The target was imidazole glycerol phosphate synthase subunit HisH from Eubacteriales.

Target sequence: METGVIVIVDLGHENCQMIKEDVESFGVPAVICSHEASQEELDSLGEIKGFILNGGPHKSINGFRVDASEAIYENEIPTYSVDHASWKGVDLFTWPKDEVERKERIGKFLSETCKLDIL

Starting antibody Fv (each chain numbered sequentially; HC and LC mark its heavy- and light-chain residues, and unmarked residues are the target's): VH: QVQLQESGPGLVKPSETLSLTCTVSGGSISFSRWSWIRQPPGKGLEWIGYIPDSGYAKYNPSLKSRVTISVDTAKNQFSLNLNSVTAADTAVYYCARRRSIYGIDGSPPRYSAVWGQGTPVTVSS VL: DIVMTQSPLSLPVTPGEPASMSCRSSQSLANIRGRNKLDWYLQKPGQSPQLLIYLASNRASGVSDRFSGSGSGTNFTLKISRVEAEDVGVYYCMQRYKYPYTFGPGTKVDIK

Here is the predicted structure of the unmutated complex.
Amino acid sequence: METGVIVIVDLGHENCQMIKEDVESFGVPAVICSHEASQEELDSLGEIKGFILNGGPHKSINGFRVDASEAIYENEIPTYSVDHASWKGVDLFTWPKDEVERKERIGKFLSETCKLDIL
Amino acid sequence: QVQLQESGPGLVKPSETLSLTCTVSGGSISFSRWSWIRQPPGKGLEWIGYIPDSGYAKYNPSLKSRVTISVDTAKNQFSLNLNSVTAADTAVYYCARRRSIYGIDGSPPRYSAVWGQGTPVTVSS
Amino acid sequence: DIVMTQSPLSLPVTPGEPASMSCRSSQSLANIRGRNKLDWYLQKPGQSPQLLIYLASNRASGVSDRFSGSGSGTNFTLKISRVEAEDVGVYYCMQRYKYPYTFGPGTKVDIK
């Protein structure tokens, strides 16, 4: 079955590459994108099945606060928020160091929220 | 009520740098994109670029080699520098703030855009 | 760059009557969920532009319910159900699908 892509938005929380690898371990394509992605840039990634907002707006990159672009917010796609945005609440404050626990959370998001067939 | 005011010289000589400042008052500055837009006499609007709070600006490719947008969050100001101007750069220059309050869970978006009153700039010998 | 066109470029109106104008883009402005990255602005005489409609059909805060936006993909419409004298000015559409963001040439609305 064809699976869509998961987009990890770098918003200043560490570990984007590790989260990408965890998503990929479920057989799901993943990319890390800029917080300032345009709608065209997002659409060029294929069918986006979920966002992982990895940080912001209380996080900094090189001393500057970051937030996701309007295009990222306006997609109405399942979204998992890590240390992100007080207006929505936070799904997770920080990623578990334990790989099994971390993958369990990611797997639940992919299968239950994004409705993807994993593994 | 957020208000923006442009300031800077109204006359700039060819080959020099156009420098404008936009001062922001009255309201939250969080989660904003600080934009510059211009309108040549009798013509439509041209987007110059914007700078988010992060400082990673996006520019119109037609101007990218000559333009810099910067922000000074301590002063609630952002600025435009356009190098090597010619008569084609004669326009009214607007600063604008875009802010989106948008529910990722499918809630209707709430979008705000506020413009300054504009400042005319003439490029002439 | 996405080219935006508007018609008519000049629209004489009579107060109390409806008015309609269109905006077209050289490529689709819809995201993968069908949201159209198209905004409408009004520039009244001697004033700066003000936001009327965002994402094709959503009225900005404080905008009269006489204004409505519709359309999708490459073809968009702004309607005024009952024109008032204060509605005169130039109406611009703007796309924010692709950098650089671009505006249409404007529709100038004047009282007949």

All structures and effects on binding were computed, and none was tested experimentally.

The call for the first design, HC R33Y with LC R33L/Y99T, was that predicted binding went down. HC Arg33 had formed a salt bridge with Glu36, LC Arg33 had rested against Asn75 and Ile77, and LC Tyr99 had hydrogen-bonded to the Glu36 backbone. The variant could not be placed reliably, so the lost charge pair was only one possible cause. The starting antibody remained the current lead.

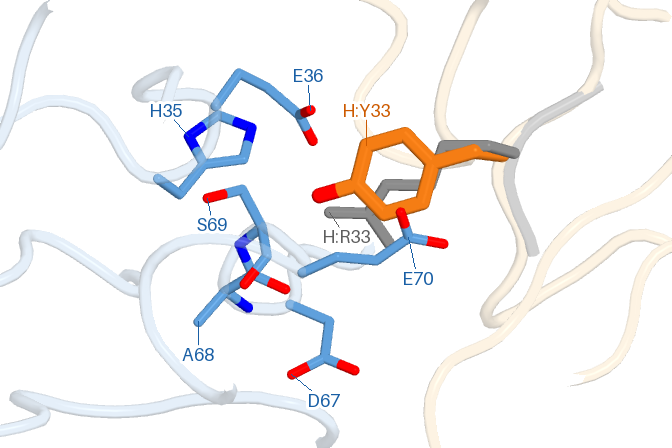
HC R33Y overlaid on the earlier pose near Glu36 and Ala68, with the old side chain gray, the new one orange and target residues blue. Dashes in these pictures mark polar contacts in a single prediction; the discussion ignores those that don't recur across predictions.

Given LC R35K/Y97A, the model expected greatly diminished binding. LC Tyr97 had lain along Gln39, Glu40 and Asp43 of a target helix and hydrogen-bonded to Asp43, while LC Arg35 had paired with Glu76. No dependable complex emerged. Because lysine keeps the charge whereas alanine removes the whole ring, the tyrosine seemed the greater loss.

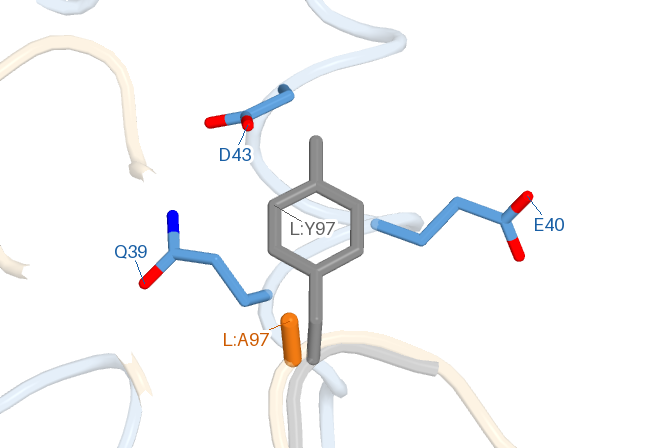
LC Y97A overlaid on the earlier pose beside Gln39, Glu40 and Asp43.

The short version for HC Y111F with LC Y97I was likely much worse binding. HC Tyr111 had contacted Glu70, and phenylalanine retained its ring. Isoleucine at LC 97 offered neither a flat aromatic face nor a hydroxyl for Asp43. That probably mattered more, although the new binding geometry was uncertain.

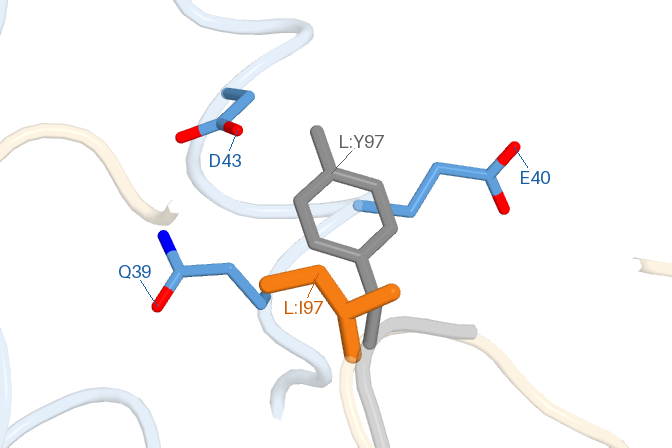
LC Y97I superimposed on the earlier pose with Gln39, Glu40 and Asp43.

Adding HC P52R and LC N31S was predicted to make binding tighter. HC Pro52 had merely rested against Glu36, whereas arginine also formed a salt bridge with it. LC Ser31 kept the Gln39 contact and added a hydrogen bond to Asn75. Either gain may have offset the hydrogen bonds that HC Ser54 lost to His35 and Arg65. This design became the current lead.

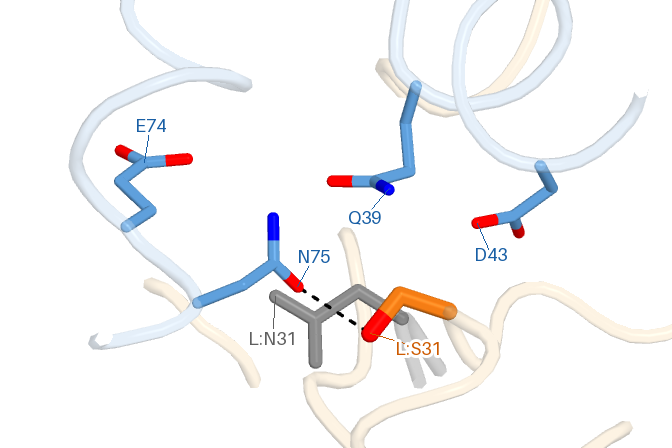
LC N31S with Gln39 and Asn75.

The computed effect of HC R33D/S100D on binding, judged against the current lead, was a large reduction. HC Arg33 had paired with Glu36, and HC Ser100 had touched Glu70. Both mutations put negative charge where a target glutamate had been adjacent, suggesting repulsion, though no trustworthy structure was available to show it.

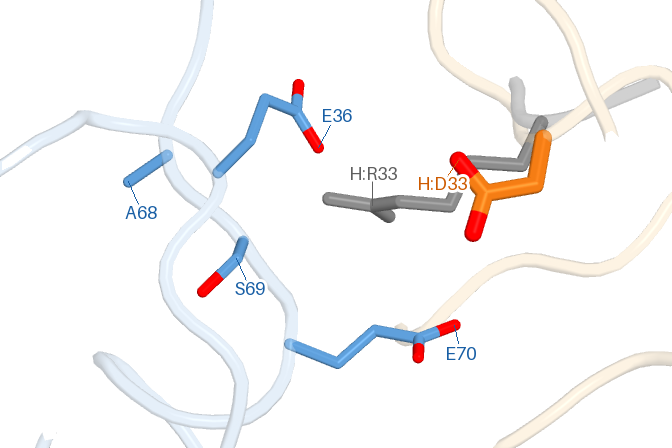
HC R33D overlaid on the earlier pose near Glu36 and Ser69.

Taken as a pair, HC Y102R and LC R96N appeared to strongly disfavor binding in the model. HC Tyr102 had sat against Tyr73 and Trp87, and LC Arg96 had formed salt bridges with Glu70 and Glu74. The new contacts could not be established, and losing either the aromatic packing or the charge pairing could have been responsible.

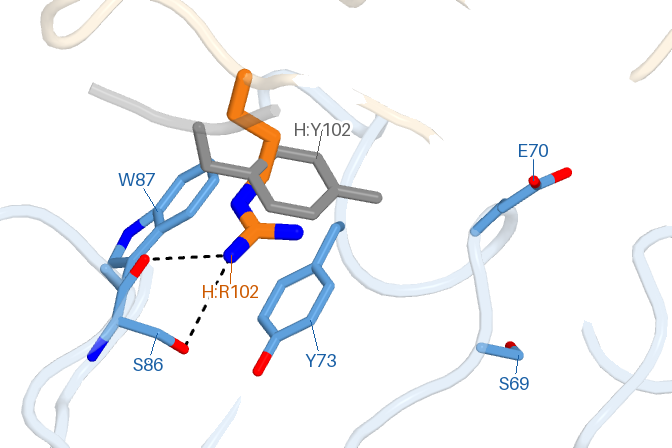
HC Y102R beside Tyr73 and Trp87.

For HC S54L with LC S31T/I32R, the call was lower predicted binding. LC Arg32 reached Glu2 with a salt bridge unavailable to isoleucine. However, LC Thr31 lacked the serine's hydrogen bond to Asn75, and HC Leu54 only grazed Phe64, against which serine had packed. The new charge pair apparently did not compensate.

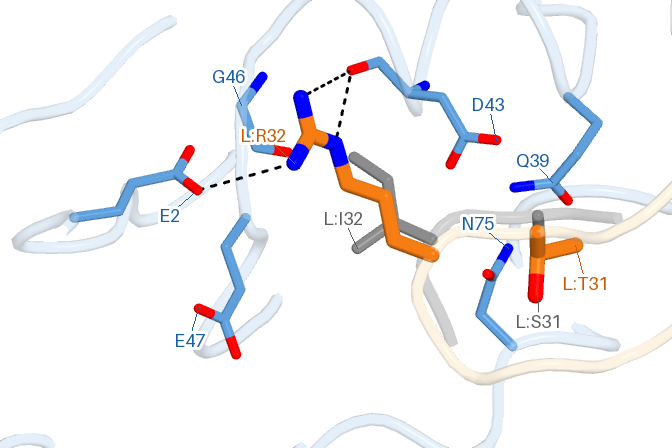
LC S31T/I32R with Glu2, Gln39, Asp43 and Asn75.

Given HC R52H/S100T, the model expected improved binding. HC His52 gave up the salt bridge to Glu36 but nestled among His35, Glu36 and Val66 and hydrogen-bonded to Asp67. HC Thr100 contacted Tyr73, whereas serine had contacted Glu70. A broader fit to these target loops may have outweighed the lost charge, though neither mutation was tested alone. Both were carried forward.

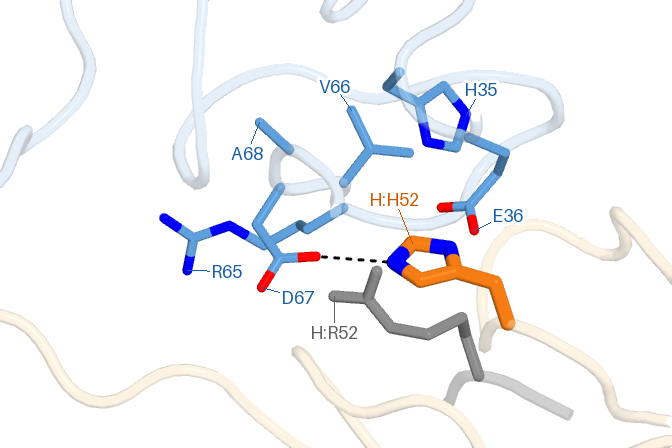
HC R52H among His35, Glu36, Val66 and Asp67.

In short, HC S54G/Y56K was predicted to bind worse. HC Tyr56 had leaned on Glu36, which lysine scarcely reached despite its complementary charge. Glycine lost the faint contacts of HC Ser54, and HC Tyr50 no longer packed against Glu36. Looser packing around that glutamate was a plausible cause.

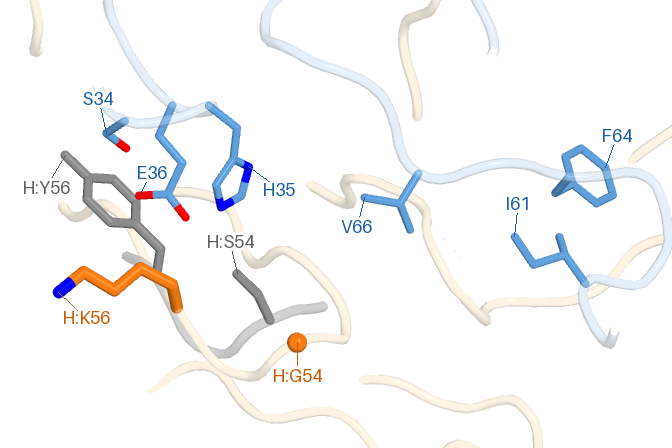
HC S54G/Y56K near His35, Glu36 and Val66.

Adding HC D53W and LC R96K was expected to make binding much weaker. Tryptophan settled against Phe64, which aspartate had only brushed, and LC Lys96 kept the Glu74 salt bridge while adding one to Glu70. These local gains did not explain the result. Losses elsewhere may have contributed, as HC Phe31 left Asp67 and both HC Thr100 and HC Pro109 left Tyr73.

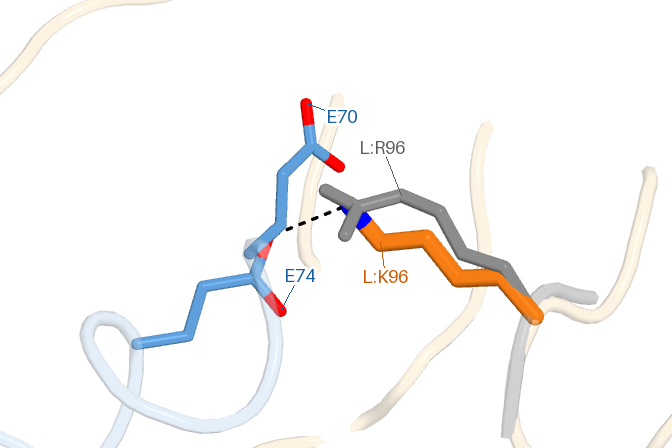
LC R96K with Glu70 and Glu74.

The modeled effect of HC S30D with LC I32N/R35K, judged against the current lead, was an improvement in binding. LC Asn32 added hydrogen bonds to the backbone of Asp43 and Gly46, where isoleucine's side chain could only pack, making it a plausible contributor. LC Lys35 preserved the Glu76 salt bridge but lost a hydrogen bond to the Glu74 backbone. HC 30 made no stable contact before or after. All three mutations entered the current lead, and the tolerance of LC R35K further implicated LC Y97A in their earlier pairing.

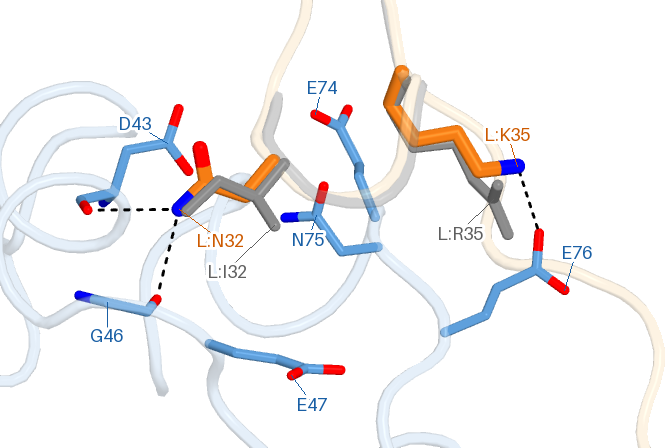
LC I32N/R35K with Asp43, Gly46 and Glu76.

Taken together, HC Y102E/P109D and LC Y97A appeared to strongly disfavor predicted binding. HC Tyr102 and HC Pro109 had both covered Tyr73 and Trp87, an aromatic surface probably ill suited to carboxylates, and alanine again removed the LC Tyr97 ring. The complex could not be modeled with confidence, and the three effects were inseparable.

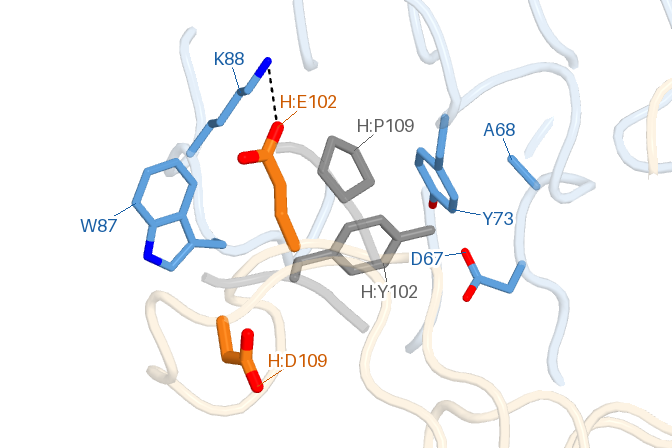
HC Y102E/P109D near Tyr73 and Trp87.

The call for HC Y102Q with LC A30G was a fall in modeled binding. Glutamine hydrogen-bonded to Tyr73 and the backbone of Ala85 and Trp87, but gave up the tyrosine's packing against the two aromatic residues. LC 30 remained marginal to Asp43, while LC Lys35 lost contact with Asn75. Polar bonds seemed a poor substitute for the ring, although glycine may also have loosened its loop.

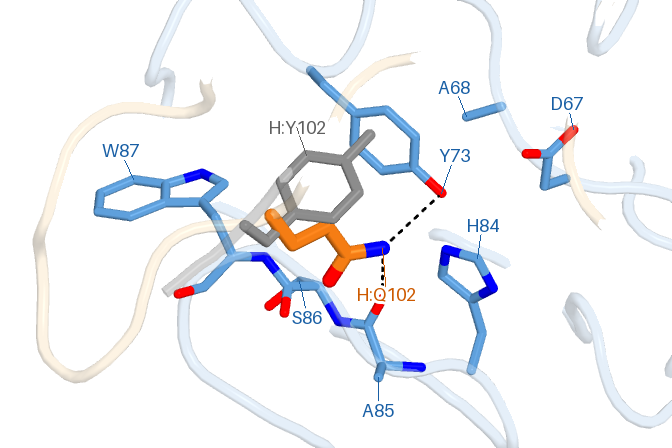
HC Y102Q with Tyr73, Ala85 and Trp87.

Given HC S54Y with LC L55N, the model expected sharply diminished binding. HC Tyr54 replaced a backbone hydrogen bond to Asn62 with bonds to His35, Glu36 and Asp67 and packing along Phe64 to Val66, gains that did not account for the outcome. However, LC Asn55 largely lost leucine's contact with Glu74, and HC Phe31, HC Arg33 and HC Tyr50 each lost an interaction, perhaps displaced by the bulky ring.

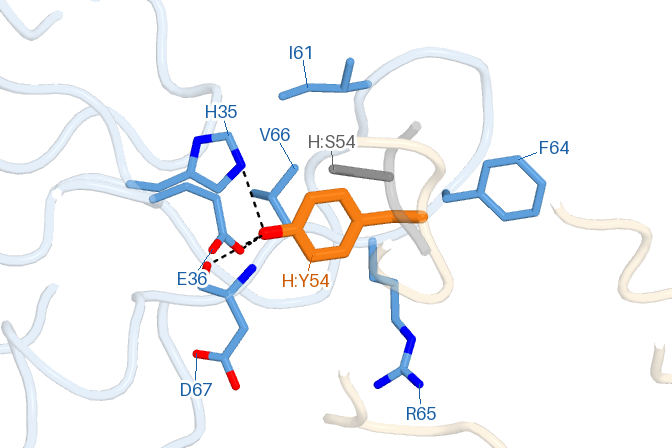
HC S54Y among His35, Glu36, Phe64 and Asp67.

The short version for HC S54G/R98V was likely far worse binding. HC Arg98 had packed against Glu70 and formed a salt bridge with it, whereas valine made no lasting target contact. HC Gly54 exchanged a backbone hydrogen bond to Asn62 for one to Arg65. The lost charge pair was the more evident explanation, but glycine could not be cleared.

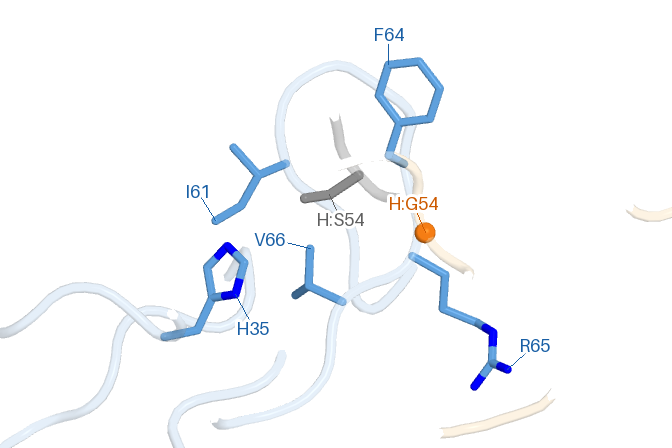
HC S54G near His35, Arg65 and Val66.

The best design overall carried HC S30D/P52H/S100T and LC N31S/I32N/R35K. It was predicted to bind far better than the starting antibody, with a confidently modeled interface.

Final sequence: VH: QVQLQESGPGLVKPSETLSLTCTVSGGSIDFSRWSWIRQPPGKGLEWIGYIHDSGYAKYNPSLKSRVTISVDTAKNQFSLNLNSVTAADTAVYYCARRRTIYGIDGSPPRYSAVWGQGTPVTVSS VL: DIVMTQSPLSLPVTPGEPASMSCRSSQSLASNRGKNKLDWYLQKPGQSPQLLIYLASNRASGVSDRFSGSGSGTNFTLKISRVEAEDVGVYYCMQRYKYPYTFGPGTKVDIK

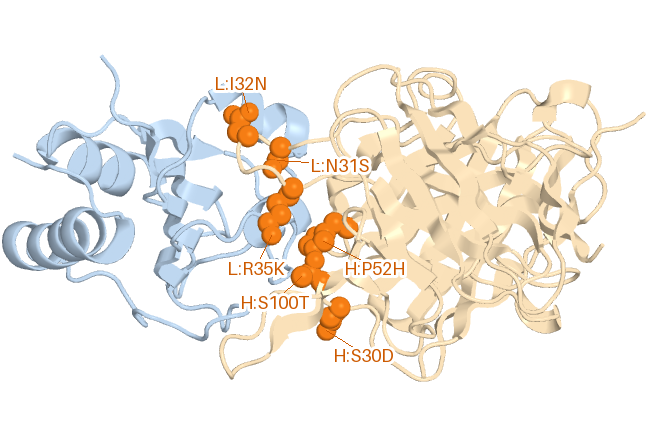
The final complex, with the target pale blue, the binder pale orange and side chains that differ from the start as orange spheres.

The predictions favored a binder that met this acidic surface with positive side chains: HC Arg33 at Glu36, HC Arg98 at Glu70, LC Lys37 and LC Arg96 at Glu74, LC Lys35 at Glu76 and LC Lys98 at Glu40. They also favored two aromatic anchors, LC Tyr97 on the helix bearing Gln39 to Asp43, and HC Tyr102, alongside HC Pro109, on Tyr73 and Trp87. Improvements accompanied compact polar residues, notably histidine at HC 52 for loop packing, and serine at LC 31 and asparagine at LC 32 for hydrogen bonding.

Predicted binding suffered in designs that removed those anchors, neutralized or reversed the arginines facing glutamates, or put bulky residues at HC 53 or HC 54. Glycine at HC 54 also appeared only in poorer designs. Because mutations were always combined, these preferences remained inferences, but new contacts seldom appeared to repay the loss of the central charge pairs and aromatic packing.